# Mutating an antibody against phosphoribosyl-ATP pyrophosphatase

The target was phosphoribosyl-ATP pyrophosphatase, an enzyme of histidine biosynthesis, from an Alphaproteobacteria bacterium. The site lay mostly on helices and took in one loop. It offered a basic patch, an acidic stretch and a few aromatic side chains. All structures and outcomes here were computed from modelled interfaces, and none was measured.

Target sequence: MESTLDALIETIRAHKHGNPDTSYVAKRFAKGRAKIAQKIGEEGVELALAVVLQNKQEIICETADLLFHILIALEEADLSFDDVMAELQQRQGVSGIAAKKARYAPVVKPLSD

Starting antibody Fv: VH: EVQLVESGGGLIQPGGSLRLSCSASEFSFSSFGMTWVRQAPGKGLEWVSIIGPGGNTYYADSVKGRFSISRDDSRNTLYLQMNSLRAEDTAVYYCARLGYRDFAFESFSMLAIWGQGTMVTVSS VL: QSALTQPPSASGSPGQSVTISCTGTRSYRRIRNDVSWYQQHPGKAPKLIISEVSDRPSGVPARFSGSKSGNRASLTVSGLQTEDEADYYCSSADRSRRRVVFGTGTKVTVL

Modelled complex:
Amino acid sequence: MESTLDALIETIRAHKHGNPDTSYVAKRFAKGRAKIAQKIGEEGVELALAVVLQNKQEIICETADLLFHILIALEEADLSFDDVMAELQQRQGVSGIAAKKARYAPVVKPLSD
Amino acid sequence: EVQLVESGGGLIQPGGSLRLSCSASEFSFSSFGMTWVRQAPGKGLEWVSIIGPGGNTYYADSVKGRFSISRDDSRNTLYLQMNSLRAEDTAVYYCARLGYRDFAFESFSMLAIWGQGTMVTVSS
Amino acid sequence: QSALTQPPSASGSPGQSVTISCTGTRSYRRIRNDVSWYQQHPGKAPKLIISEVSDRPSGVPARFSGSKSGNRASLTVSGLQTEDEADYYCSSADRSRRRVVFGTGTKVTVL
Repeated sequence: MESTLDALIETIRAHKHGNPDTSYVAKRFAKGRAKIAQKIGEEGVELALAVVLQNKQEIICETADLLFHILIALEEADLSFDDVMAELQQRQGVSGIAAKKARYAPVVKPLSD
Repeated sequence: EVQLVESGGGLIQPGGSLRLSCSASEFSFSSFGMTWVRQAPGKGLEWVSIIGPGGNTYYADSVKGRFSISRDDSRNTLYLQMNSLRAEDTAVYYCARLGYRDFAFESFSMLAIWGQGTMVTVSS
Repeated sequence: QSALTQPPSASGSPGQSVTISCTGTRSYRRIRNDVSWYQQHPGKAPKLIISEVSDRPSGVPARFSGSKSGNRASLTVSGLQTEDEADYYCSSADRSRRRVVFGTGTKVTVL
């Protein structure tokens, strides 16, 4: 899982400036920001339809397609998937601190917040 | 020039086996997925099989269990092993190149580079 | 029974336009925005002329155009020339069934 996502991110970065006639990734960047955004919208709608229809294989496929195009958008914006993970970790850390406070309520010294 | 050349076609009896080859030149073969597409005489195009650059394979239902796609990156060659051949397998077999290390399944229907085809005839 | 259906034939005189449809059938209910079109002359390999509904690869004349509305994709050949006489196939990937589908094919005749 980690190695597959890393390989995908590496491929996107490595082919950003490649030949649009031979690389799907290069073609996305050559078509530009507005078209990259359009693809995200399209894949998002397909995922929503798959969820409504309760088609498990389509949900997996459309989630993969959406994630792929999200990664392309991040690279176009000079951002990384690590930036997204850091945002999610910050949110979880605050939640994790709150959960620790609740678990230690009888004896635990207060943490900052 | 990027080139794909198929070979190994011929006349074979039903139940027989045949191996097709597709020789690639002028590109980094190991970086691309490859596919076989066939066309029965007077009929339309039918997808047969795909092999990715990582060796993952997909087959049409009509050939699953009888055909095996493989690649030898050191020889820049794509193969199709066809076993238990039937009359309906009679066709021109084309090899074609997919996109560079492409994770988008959409590129499977976007084939810009094709070979010339090799004819396989399955007849008693 | 084919997942993508095309009319078996179409014709036009030089300089006119011909439009070919590609419609998802019961076994392929929704055509996506990955539709490609191939031109095939007798005895030759197919040539990609349209990808992703409407994109022309380098070297394909501007008289070839594609569009899609709902469950129907269309290829239009404007300014028809003698060399446009060929068979035309649409194609799309069916990711959930892990297969590629070609349309039934359309023979274009230039009168």

Numbering runs sequentially along each chain. Antibody residues are marked heavy or light, and other residues belong to the target. Each step tested a mutation on the working design, the best so far, which was replaced only when a variant ranked higher.

## 1. Heavy E106N

Heavy E106N left the ranking about where it was. In CDR-H3, the glutamate had hydrogen-bonded to and rested against target Y24 and formed a salt bridge with K39, but it also sat near the like-charged E43. The shorter, neutral asparagine only grazed Y24 and K39. Relief from repulsion may have offset the lost attractions.

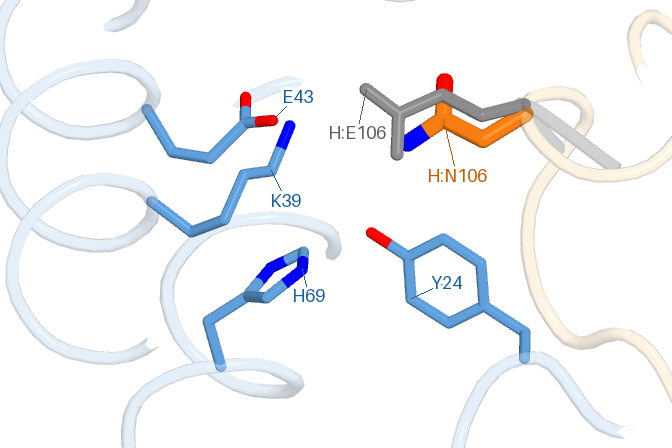
Heavy E106N, with the old side chain in gray, the new one in orange, and target Y24, K39, E43 and H69 in blue. The close-ups each come from a single predicted structure, whose polar contacts are dashed; the description keeps to bonds found in a majority of the models.

## 2. Heavy Y100S

The calculation had no real preference for or against heavy Y100S. This CDR-H3 tyrosine had lain against target H15 and S23, with a backbone hydrogen bond to T22. Serine instead touched Y24 and bonded to its backbone. Heavy R101 took over the T22 bond and heavy D102 bonded to H15 and S23, while heavy F103, A104 and E106 lost contacts. The loop appeared to exchange one set of interactions for a comparable one.

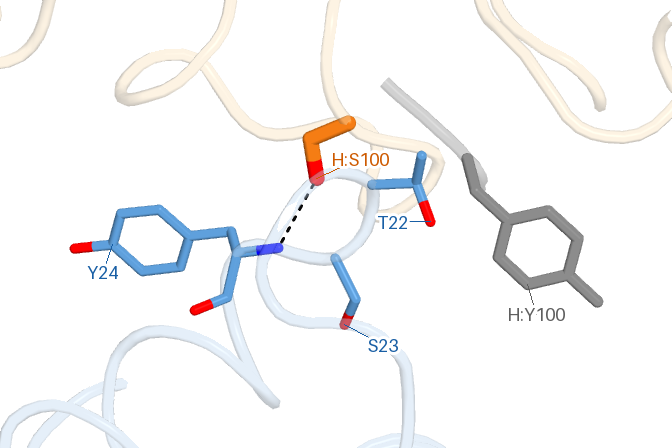
Heavy Y100S near target T22, S23 and Y24, with the old binder laid onto the new pose.

## 3. Light E52G

Light E52G gave a poorer predicted binder. From CDR-L2, the glutamate had formed salt bridges with target K27 and R28. Glycine, lacking a side chain, hardly reached K27. A new contact between heavy M110 and T22 apparently could not make up for leaving the basic patch short of a partner.

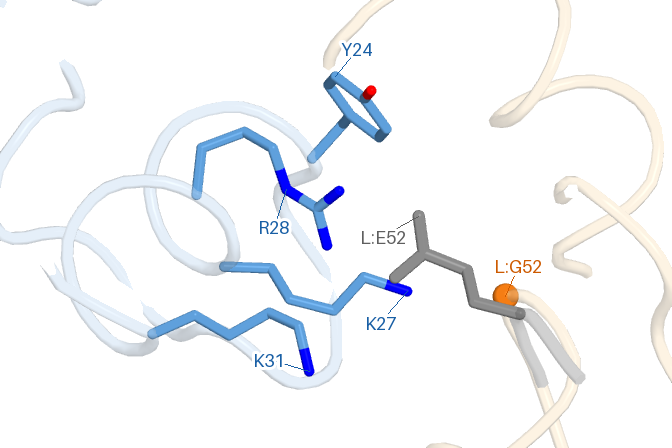
Light E52G beside target Y24, K27, R28 and K31.

## 4. Light E52T

The predicted effect of light E52T was negative. Threonine is polar but short and uncharged, and it merely brushed target K27 and R28 where glutamate had paired with them. Heavy A104 also came away from Y24 and F68. A hydroxyl seemed an inadequate substitute for the carboxylate.

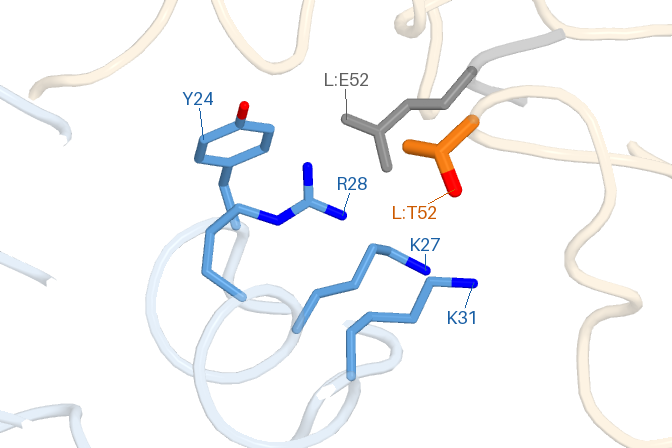
Light E52T with target Y24, K27, R28 and K31.

## 5. Light E52L

With light E52L, the design ranked lower. Leucine settled against target Y24 and K27, and heavy M110 also met K27, but the glutamate's salt bridges were gone. So were the links from heavy E106 to Y24, light R32 to E46 and light S51 to K27. Since glycine, threonine and leucine all fell short, the shared cause was probably the missing negative charge.

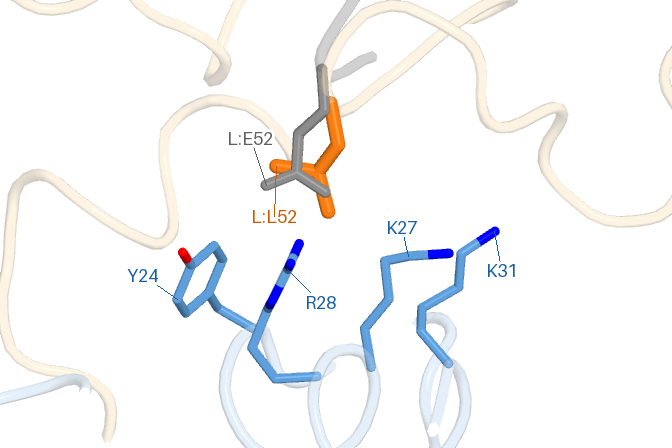
Light E52L among target Y24, K27, R28 and K31.

## 6. Light S51T

Light S51T ranked about level with the working design. The serine, a framework residue beside CDR-L2, had hydrogen-bonded to target K27, and threonine did the same. The hydroxyl was preserved, and there seemed to be room for the extra methyl group.

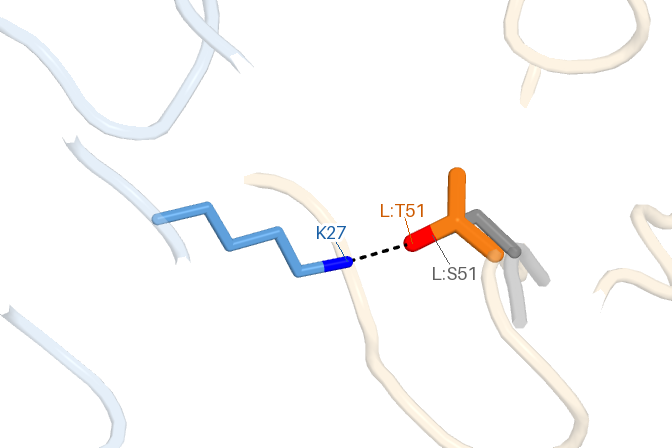
Light S51T next to target K27.

## 7. Light S58A

The predicted effect of light S58A was neutral. Removing this CDR-L2 hydroxyl ended a hydrogen bond to target D21, and alanine made no lasting contact. That bond was probably worth little, as is common where water can satisfy the same groups.

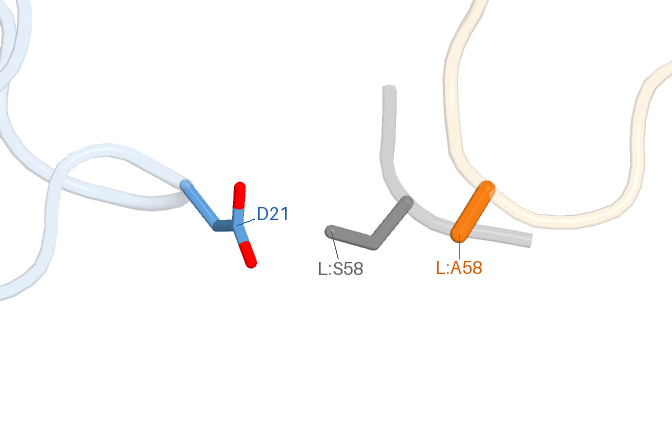
Light S58A near target D21.

## 8. Heavy Y100M

Heavy Y100M was neither favored nor disfavored. Methionine lay against target H15 and T22, where tyrosine had met H15 and S23, and the backbone hydrogen bond to T22 survived. A flexible, nonpolar chain could apparently stand in for the ring.

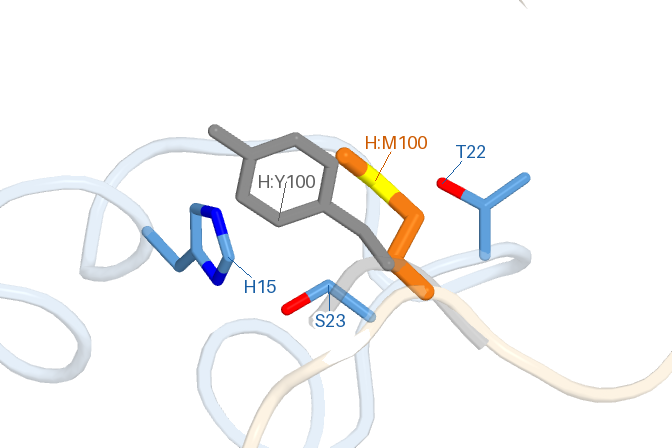
Heavy Y100M with target H15, T22 and S23.

## 9. Light R32G

The calculation disfavored light R32G. This CDR-L1 arginine had leaned on target E46 and formed salt bridges with E46 and E62, whereas glycine had no stable contact. Heavy E106 also lost its bond to Y24, and gains around H15, D21 and T22 did not compensate. The acidic stretch likely needed the long, positive side chain, although glycine may also have loosened the loop.

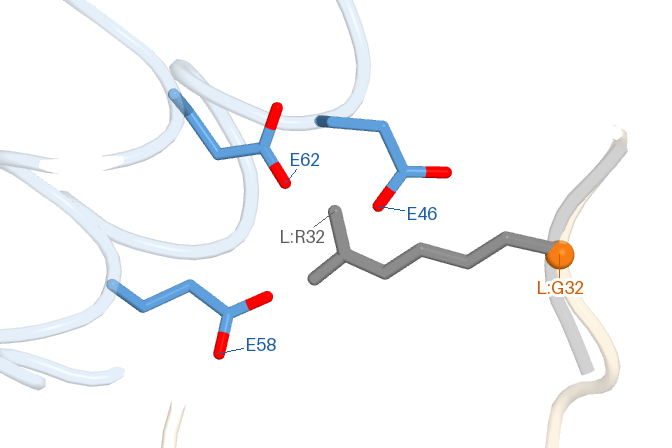
Light R32G facing target E46, E58 and E62.

## 10. Heavy Y100R

Heavy Y100R made no appreciable difference to the ranking. Arginine reproduced the tyrosine's contacts with target H15 and S23 and its backbone bond to T22. Elsewhere, heavy M110 gained packing, while heavy A104 left Y24 and light R95 lost contacts with E43 and D65. With serine, methionine and arginine all tolerated, side-chain identity seemed to matter little at this position.

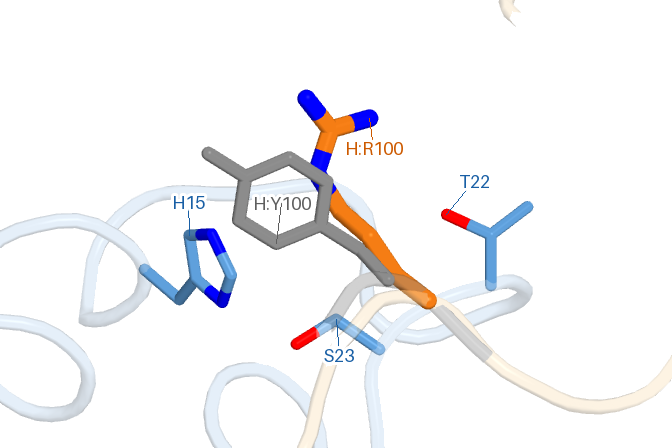
Heavy Y100R alongside target H15, T22 and S23.

## 11. Heavy F32Y

After heavy F32Y, the design ranked much as before. The CDR-H1 phenylalanine had rested on target T22, which tyrosine only skimmed. The added hydroxyl found no partner on the target, and the weakened contact was presumably a minor one.

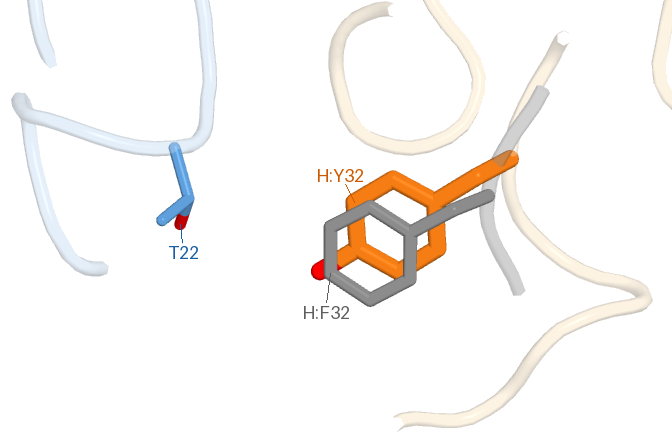
Heavy F32Y close to target T22.

## 12. Heavy G99L

Heavy G99L produced a better predicted binder and joined the working design. Its own contacts hardly explain why: glycine had grazed target T22, and leucine just grazed D21 and T22. Its CDR-H3 neighbors shifted, however. Heavy Y100 left H15 to lie against T22 and Y24, the backbone bond to T22 passed from heavy Y100 to heavy R101, and heavy F103 lost touch with L8. Leucine restricts the backbone more than glycine does, so it may have steadied the loop in a more suitable shape.

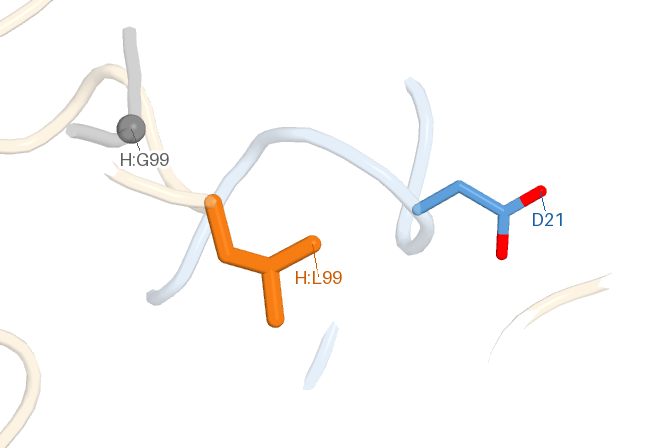
Heavy G99L near target D21, with the old binder laid onto the new pose.

## 13. Light S96Q

Light S96Q ranked no higher or lower than the new working design. In CDR-L3, the serine had sat against target E58. The longer glutamine made only glancing contact with N55, Q57 and E58, while light R95 picked up a contact with C61. The extra reach brought no firm polar interaction.

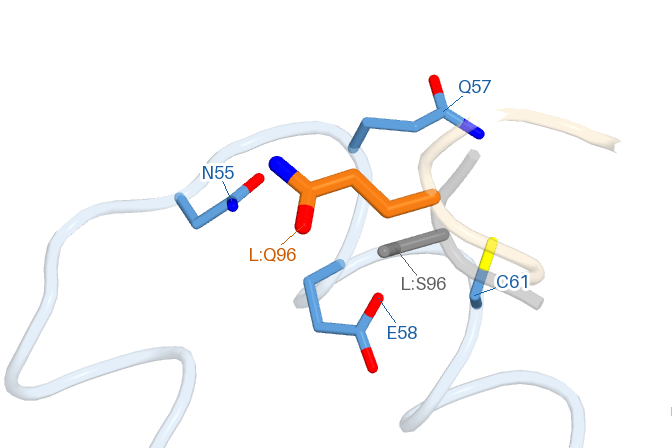
Light S96Q with target N55, Q57, E58 and C61.

## 14. Light R95K

Predicted binding was essentially unchanged by light R95K. In the working design, this CDR-L3 arginine lay against target D65 and formed a salt bridge with it, and lysine did likewise. Either long, positive side chain seemed able to serve the aspartate.

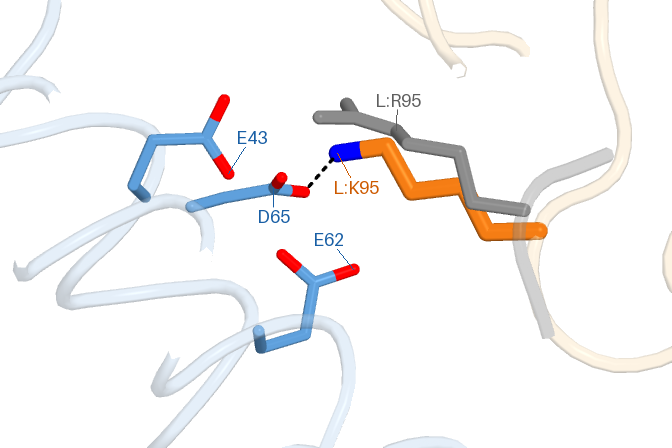
Light R95K facing target E43, E62 and D65.

## 15. Heavy E106N

Heavy E106N, now alongside heavy L99, ranked higher and was carried forward. The glutamate's contacts with target Y24 and K39 disappeared, along with its close approach to E43. Asparagine instead hydrogen-bonded to D65, a carboxylate that its amide suits and that a glutamate would repel. Heavy Y100 also gained a hydrogen bond to K27, and heavy F103 nestled against Y24 and F68.

The same mutation had been neutral in step 1. Heavy L99 was the only difference in background, so it probably positioned CDR-H3 to take advantage of the asparagine.

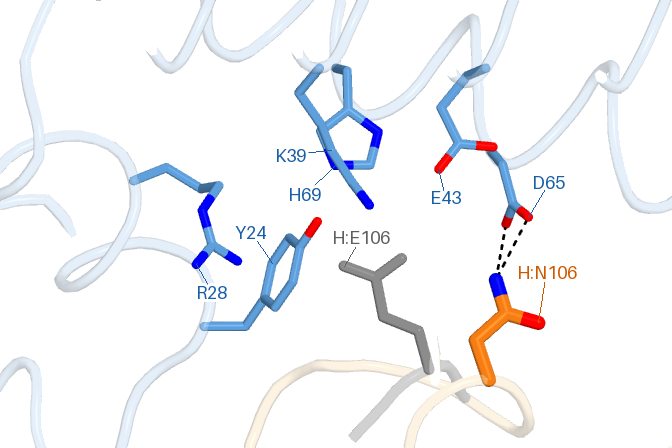
Heavy E106N amid target Y24, K39, E43 and D65.

## 16. Light V100L

Light V100L had no notable predicted effect. Neither valine nor leucine at this CDR-L3 position kept any contact with the target, so a conservative swap had little to act on. Heavy Y100 lost its hydrogen bond to K27, at no evident cost.

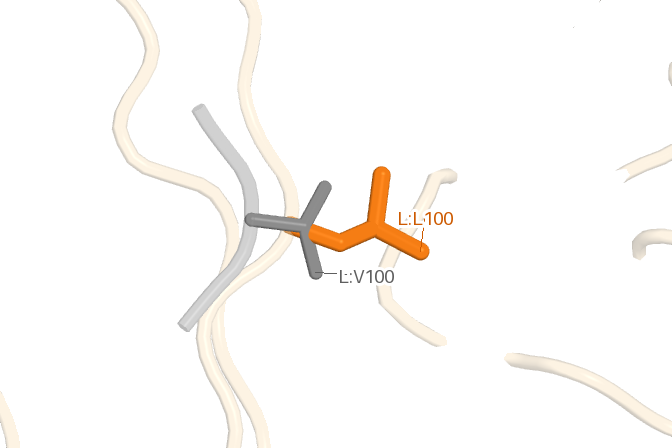
Light V100L, with no target residue near enough to be drawn.

## The resulting design

The best design carried heavy G99L + E106N and ranked far higher than the start. Its interface was predicted with moderate confidence.

Final sequence: VH: EVQLVESGGGLIQPGGSLRLSCSASEFSFSSFGMTWVRQAPGKGLEWVSIIGPGGNTYYADSVKGRFSISRDDSRNTLYLQMNSLRAEDTAVYYCARLLYRDFAFNSFSMLAIWGQGTMVTVSS VL: QSALTQPPSASGSPGQSVTISCTGTRSYRRIRNDVSWYQQHPGKAPKLIISEVSDRPSGVPARFSGSKSGNRASLTVSGLQTEDEADYYCSSADRSRRRVVFGTGTKVTVL

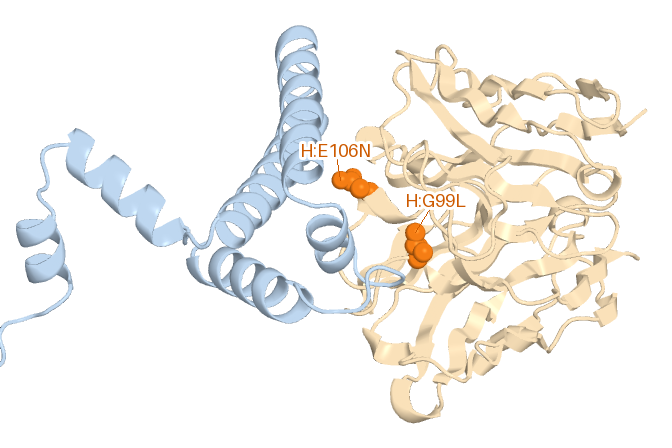
The final complex, with the target in pale blue, the binder in pale orange and the side chains that differ from the start as orange spheres.

## What the predictions favor against this target

The predictions favored matching charges on the light chain. Light E52 and D55 supplied acids to the basic patch of target K27, R28 and K31. Light R30, R32 and R95 supplied positive charges to E46, E58, E62 and D65. The evidence was strongest for light E52 and R32, where every replacement tried ranked lower. Lysine could stand in for light R95, while light R30 and D55 went untested.

On the heavy chain, CDR-H3 carried the interface. Heavy R101 and D102 hydrogen-bonded around target H15 and T22 to V25, and heavy F103 met the rings of Y24 and F68, though these roles rested on modelled contacts alone. The calculation preferred leucine to glycine at heavy 99 and, with that in place, a neutral amide at heavy 106 to bond with D65. Heavy 32 and 100 and light 51, 58, 96 and 100 tolerated the changes tried, without gain.

The changes to avoid, by these predictions, were stripping the charge from light E52 or R32, even in exchange for hydrophobic contact at light 52, and keeping an acid near target E43 at heavy 106 once heavy L99 was present.